Student: The target is subunit IIA of a PTS glucose transporter from Eubacteriales. Its sequence is: MFFGMGKKEIVISSPVSGKVKPVSSLKDKTFSADILGPGIAVAPEGDFVEAPADGKLEQMFETGHAFGMTTADGVELLVHVGLDTVRLKGRHFKKFGKSGDSVKKGDRLIEFDENAIRGEGYDTTVVLVVLNQDRFKGVRFAEEGPIRAGDPLIWVRTK

The starting design is a 64-residue minibinder: MSKKELKEKLKALIKIFLDELKENGIKNNEDKYEILKDFSEKIDDFSEEELEEFAKKFEEVLKQ

Where does it sit?

Tutor: Its first helix lies across target loops bearing Leu36 and Phe61 through Thr63. All structures and outcomes here are computed predictions, unverified by measurement.

Student: Binder Asn28, in helix 2, has no steady target contact. Is the N28D mutant predicted to bind more tightly than the starting design?

Tutor: No, predicted binding is essentially unchanged. Aspartate makes no lasting contact either, so the start remains the running best.

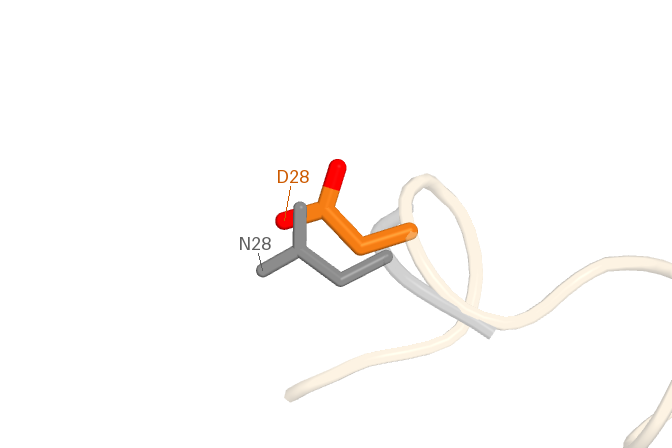
Close-up of N28D, old side chain gray and new orange; target residues, otherwise blue, are too distant to draw. The close-ups each come from a single predicted structure, whose polar contacts are dashed; only those that persist from model to model count as bonds in the text.

Student: In helix 1, Leu13 touches target Leu36, Ile16 meets target Phe61, and Glu20 hydrogen-bonds to target Glu62 and Thr63. Is combining L13E, I16V and E20L deleterious?

Tutor: Yes, severely, in the model. No reliable pose emerges. Weakening hydrophobic contacts while removing hydrogen bonds could explain this, but no single mutation can be blamed.

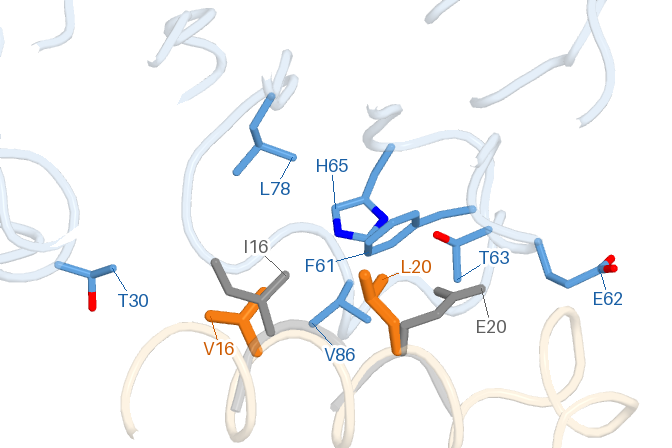
E20L and I16V overlaid on the earlier pose, with target Phe61, Glu62 and Thr63.

Student: Binder Glu20 bonds to the backbone of target Glu62 and Thr63, and to the Thr63 hydroxyl. Might Q at this position, E20Q, make a weaker binder?

Tutor: Yes, a weaker one is predicted, with uncertain placement. That loop probably prefers a charged carboxylate to a neutral amide.

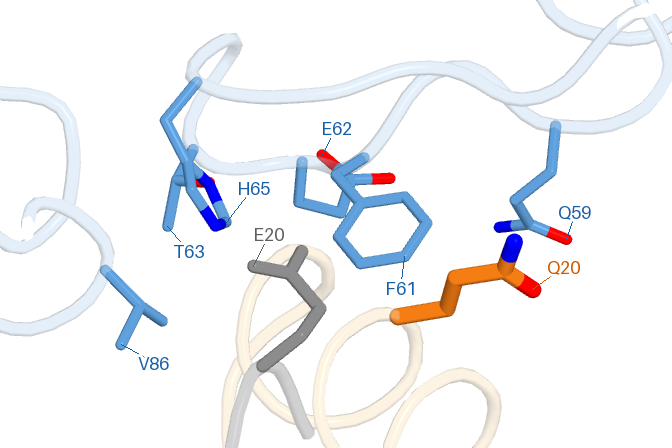
E20Q overlaid on the earlier pose, with target Glu62 and Thr63.

Student: Would E20D, shortening that same loop-bound glutamate, bind better or worse?

Tutor: Better, by prediction, and it becomes the running best. Asp20 keeps the hydrogen bonds and now touches target His65, while binder Lys32 gains a hydrogen bond to target Gln59. The shorter carboxylate may seat the helix more snugly.

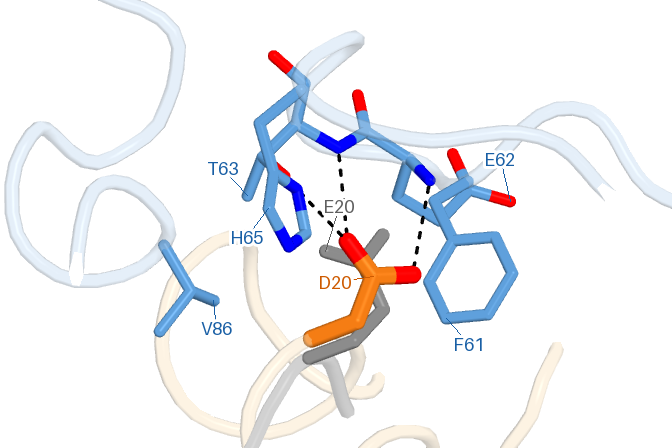
E20D with target Phe61, Glu62, Thr63 and His65.

Student: Binder Leu13 rests against target Leu36. What is the expected outcome of L13F?

Tutor: Probably diminished binding. Phe13 touches target Leu36 and Leu131, but binder Lys32 loses its bond to target Gln59. The bulky ring may shift the binder.

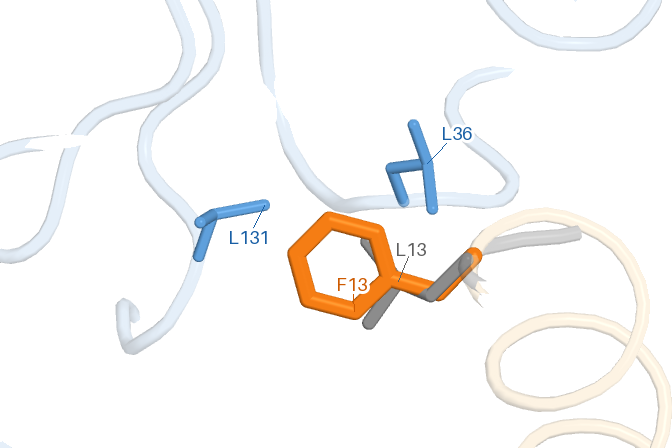
L13F with target Leu36 and Leu131.

Student: Binder Ile26, in helix 2, lacks a steady target contact. Does I26K bind less well?

Tutor: No, about as well in the model. Lysine finds no lasting partner either, and Ile26 stays.

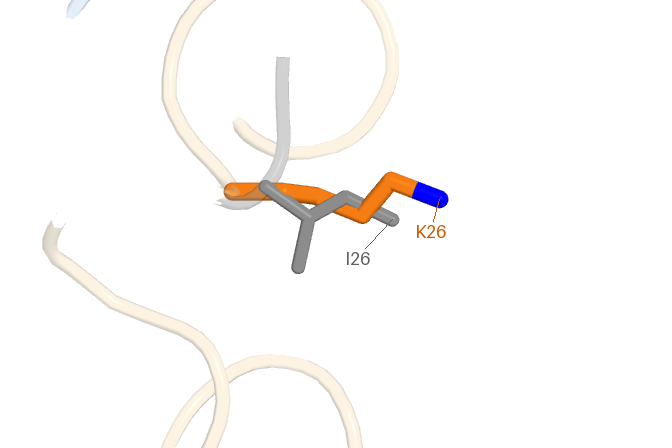
I26K, with no target residue near enough to draw.

Student: Binder Glu8, in helix 1, leans on target Ile35. Does E8D bind more tightly than the running best?

Tutor: No, predicted binding is essentially unchanged. Aspartate only grazes Ile35, suggesting that this contact matters little. Glu8 stays.

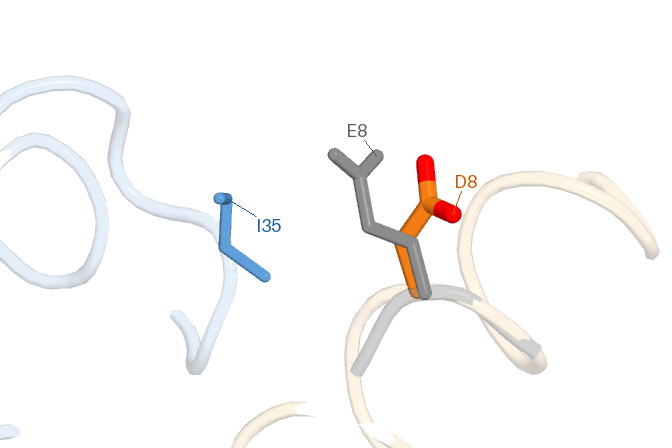
E8D with target Ile35.

Student: In helix 1, Leu6 has no steady target contact and Glu23 touches target Val86 and Lys89. Leu62, in helix 3, grazes target Glu58 and Gln59. Is combining L6R, E23G and L62V deleterious?

Tutor: No, it is predicted to be advantageous, and all three carry forward. Arg6 makes no steady contact, Gly23 just brushes target Thr63 and Lys89, and Val62 grazes the same pair as before. These contacts don't explain the gain.

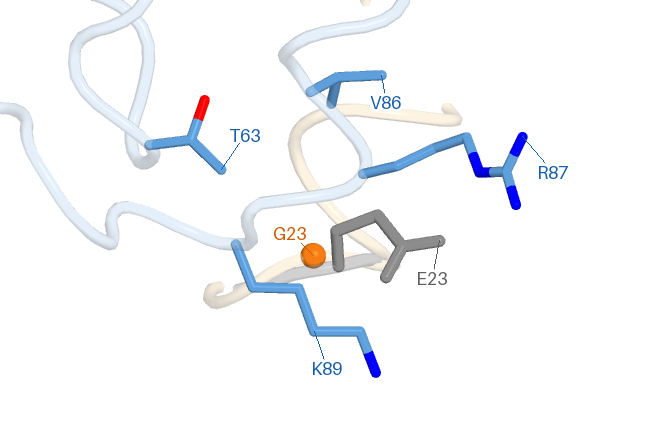
E23G with target Thr63, Val86 and Lys89.

Student: Binder Lys9, in helix 1, touches target Leu36 and hydrogen-bonds to the target backbone at Leu36 and Leu131. Could you tell me whether K9Q makes a weaker binder?

Tutor: Not weaker; predicted stronger, in fact, and it is kept. Gln9 preserves those contacts, and the backbone of binder Met1 gains a hydrogen bond to target Asp134. A neutral amide may be easier to bury beside leucines than a charge.

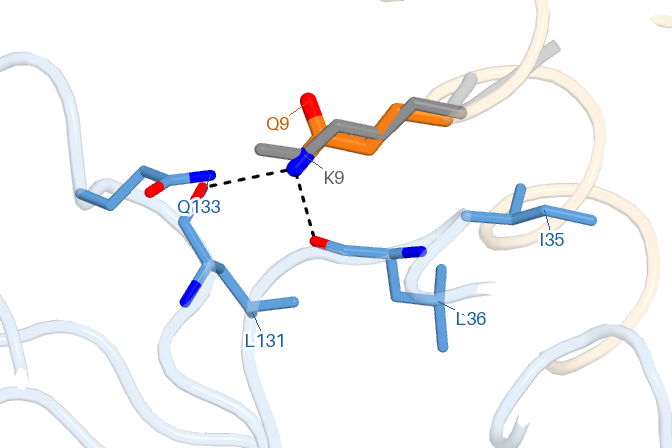
K9Q with target Ile35, Leu36 and Leu131.

Student: Phe17, in helix 1, lies against target Gln59 and Phe61. In helix 3, Glu52 has no steady target contact and Val62 skims target Glu58 and Gln59. Would F17Y, E52I and V62L together bind better or worse?

Tutor: Far worse, computationally, with no dependable pose. The tyrosine hydroxyl might crowd the interface, but the three effects cannot be separated.

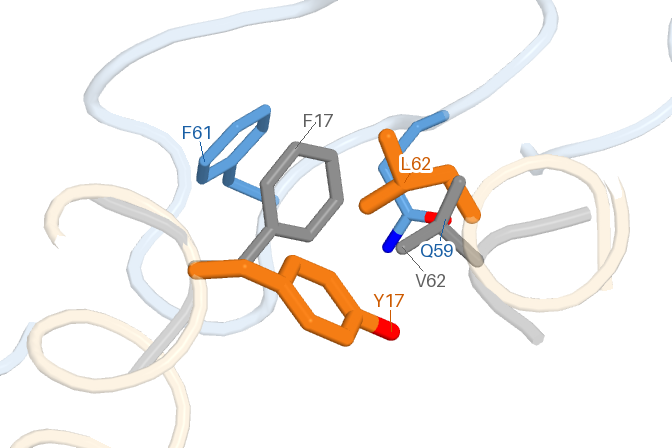
F17Y and V62L overlaid on the earlier pose, with target Gln59 and Phe61.

Student: Binder Ala12, in helix 1, sits against target Leu36. What is expected of A12I?

Tutor: Probably greatly diminished binding. The mutant cannot be placed reliably, perhaps because branched isoleucine overfills a space suited to a methyl group.

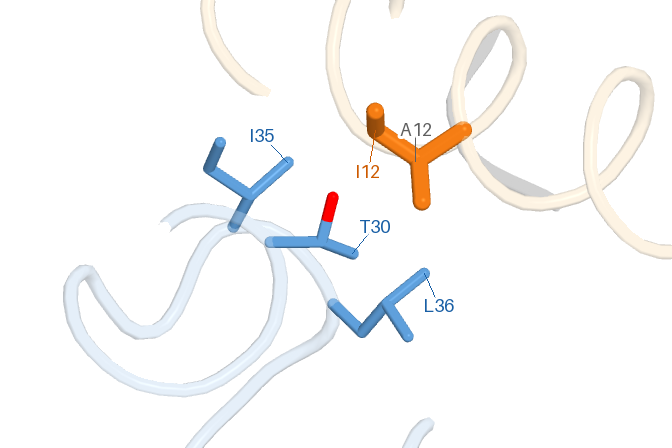
A12I overlaid on the earlier pose, with target Thr30, Ile35 and Leu36.

Student: Binder Asp20 bonds to target Glu62 and Thr63 and touches Phe61 and His65. Does the reversal, D20E, bind less well?

Tutor: Yes, far less well by prediction. Glutamate keeps the hydrogen bonds but no longer packs against Glu62 or His65, so length seems to matter alongside charge.

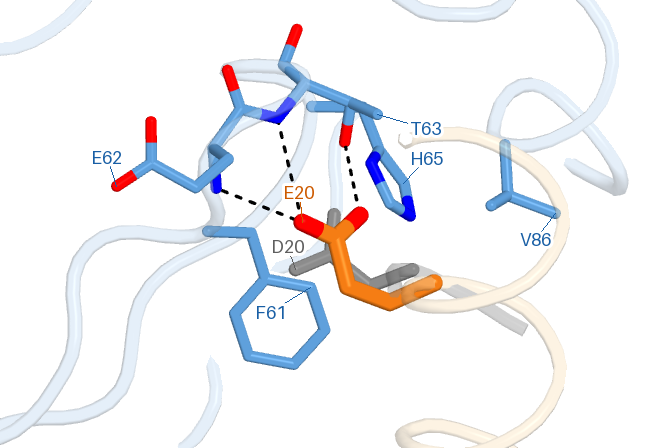
D20E with target Glu62, Thr63 and His65.

Student: Binder Gln9 bonds to the backbone of target Leu36 and Leu131, Ala12 touches that Leu36, and Lys63, in helix 3, meets target Glu58. Does the Q9M, A12S and K63I mutant bind more tightly?

Tutor: No, predicted binding is much weaker, with no clear pose. Methionine cannot reproduce the amide's hydrogen bonds, and serine brings a hydroxyl to a hydrophobic contact, though any of the three could be responsible.

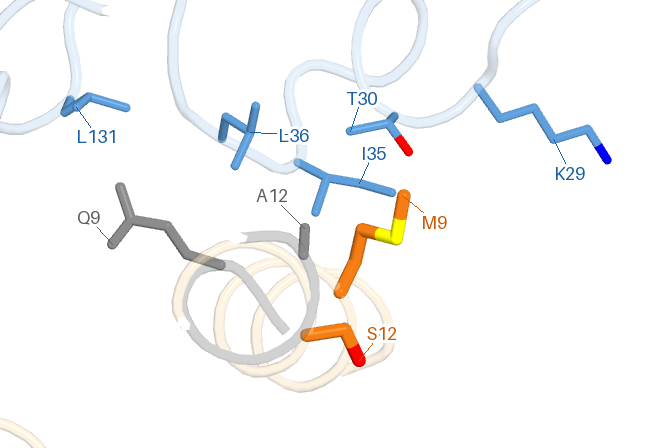
Q9M and A12S overlaid on the earlier pose, with target Leu36 and Leu131.

Student: Is D20T, replacing the aspartate that holds target Glu62 and Thr63, deleterious?

Tutor: Yes, strongly so in the model, leaving the pose unresolved. Threonine is short but neutral and branched, and presumably cannot replace the carboxylate's hydrogen bonds.

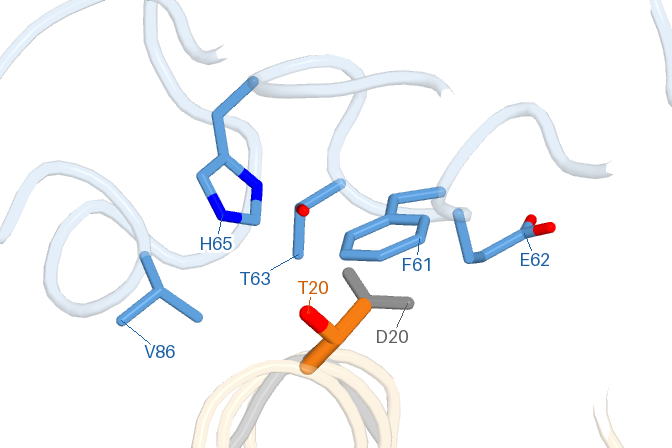
D20T overlaid on the earlier pose, with target Glu62, Thr63 and His65.

Student: I wonder whether L13V, at the binder leucine touching target Leu36, makes a weaker binder.

Tutor: Yes, a far weaker one is predicted. Valine scarcely reaches Leu36, and binder Lys63 loses contact with target Glu58. Since phenylalanine also fares worse, leucine's intermediate size appears to fit.

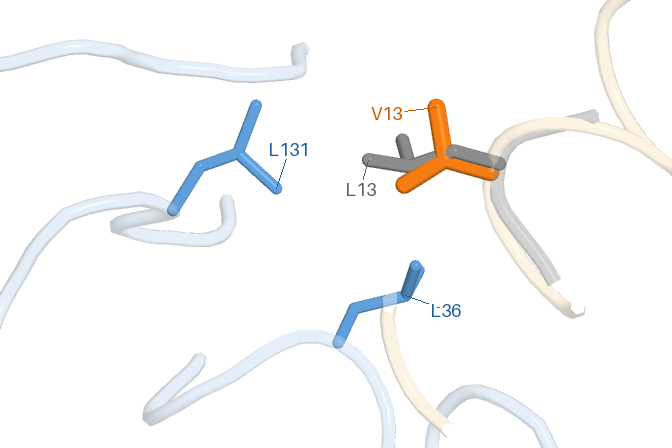
L13V with target Leu36 and Leu131.

Student: Binder Phe17 contacts target Gln59 and Phe61. Would F17N bind better or worse?

Tutor: Better, by prediction, so it joins the running best. Asn17 still touches Phe61 and now hydrogen-bonds to Gln59, which probably favors a polar partner over a ring.

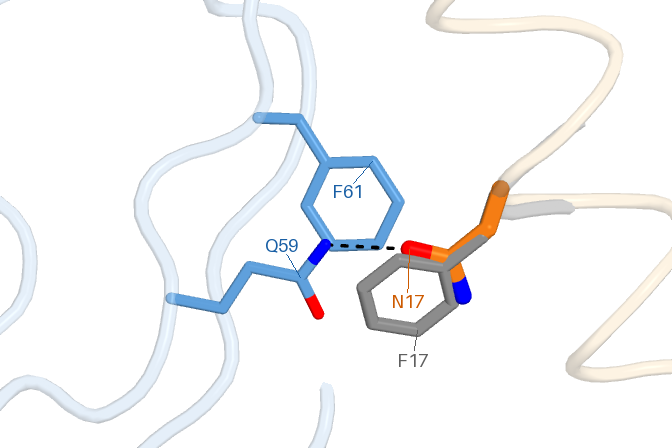
F17N with target Gln59 and Phe61.

Student: Binder Ile26 still has no steady target contact. On this background, does I26K bind less well?

Tutor: Yes, far less well in the model, with no trustworthy pose, although the same mutation is neutral earlier. The contacts don't explain the difference; tolerance apparently depends on the surrounding sequence.

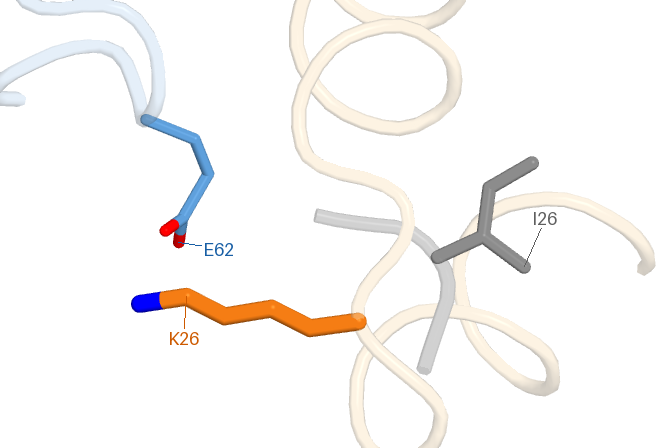
I26K overlaid on the earlier pose, with target Glu62.

Student: Which design is best overall?

Tutor: The one carrying L6R, K9Q, F17N, E20D, E23G and L62V. It has a confidently modelled interface and is predicted to bind far better than the start: MSKKERKEQLKALIKINLDDLKGNGIKNNEDKYEILKDFSEKIDDFSEEELEEFAKKFEEVVKQ

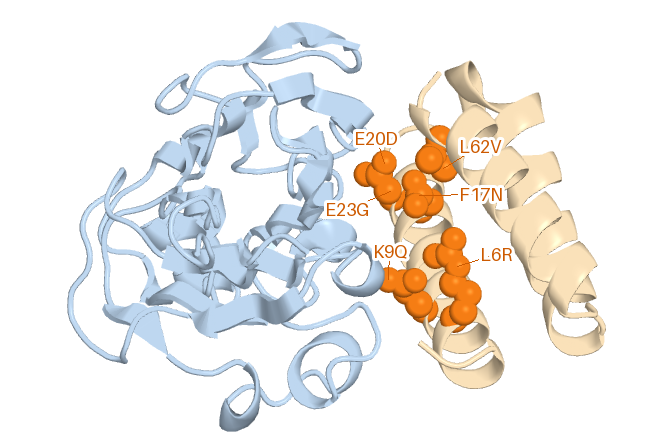
The final complex, target pale blue and binder pale orange, with side chains that differ from the start as orange spheres.

Student: What does this target want from a binder?

Tutor: The predictions favor a helix with closely fitted hydrophobic residues between polar anchors. Binder Ala12, Leu13 and Ile16 cover target Leu36, with Ile16 also reaching target Phe61. At one end, binder Gln9 offers a neutral amide to the target backbone at Leu36 and Leu131. At the other, binder Asn17 pairs with target Gln59, and binder Asp20 presents a short carboxylate to target Glu62 and Thr63.

They disfavor a bulky residue at binder position 12, a larger or smaller one at 13, and a longer or uncharged one at 20. They also favor keeping binder Ile26, even without a steady target contact.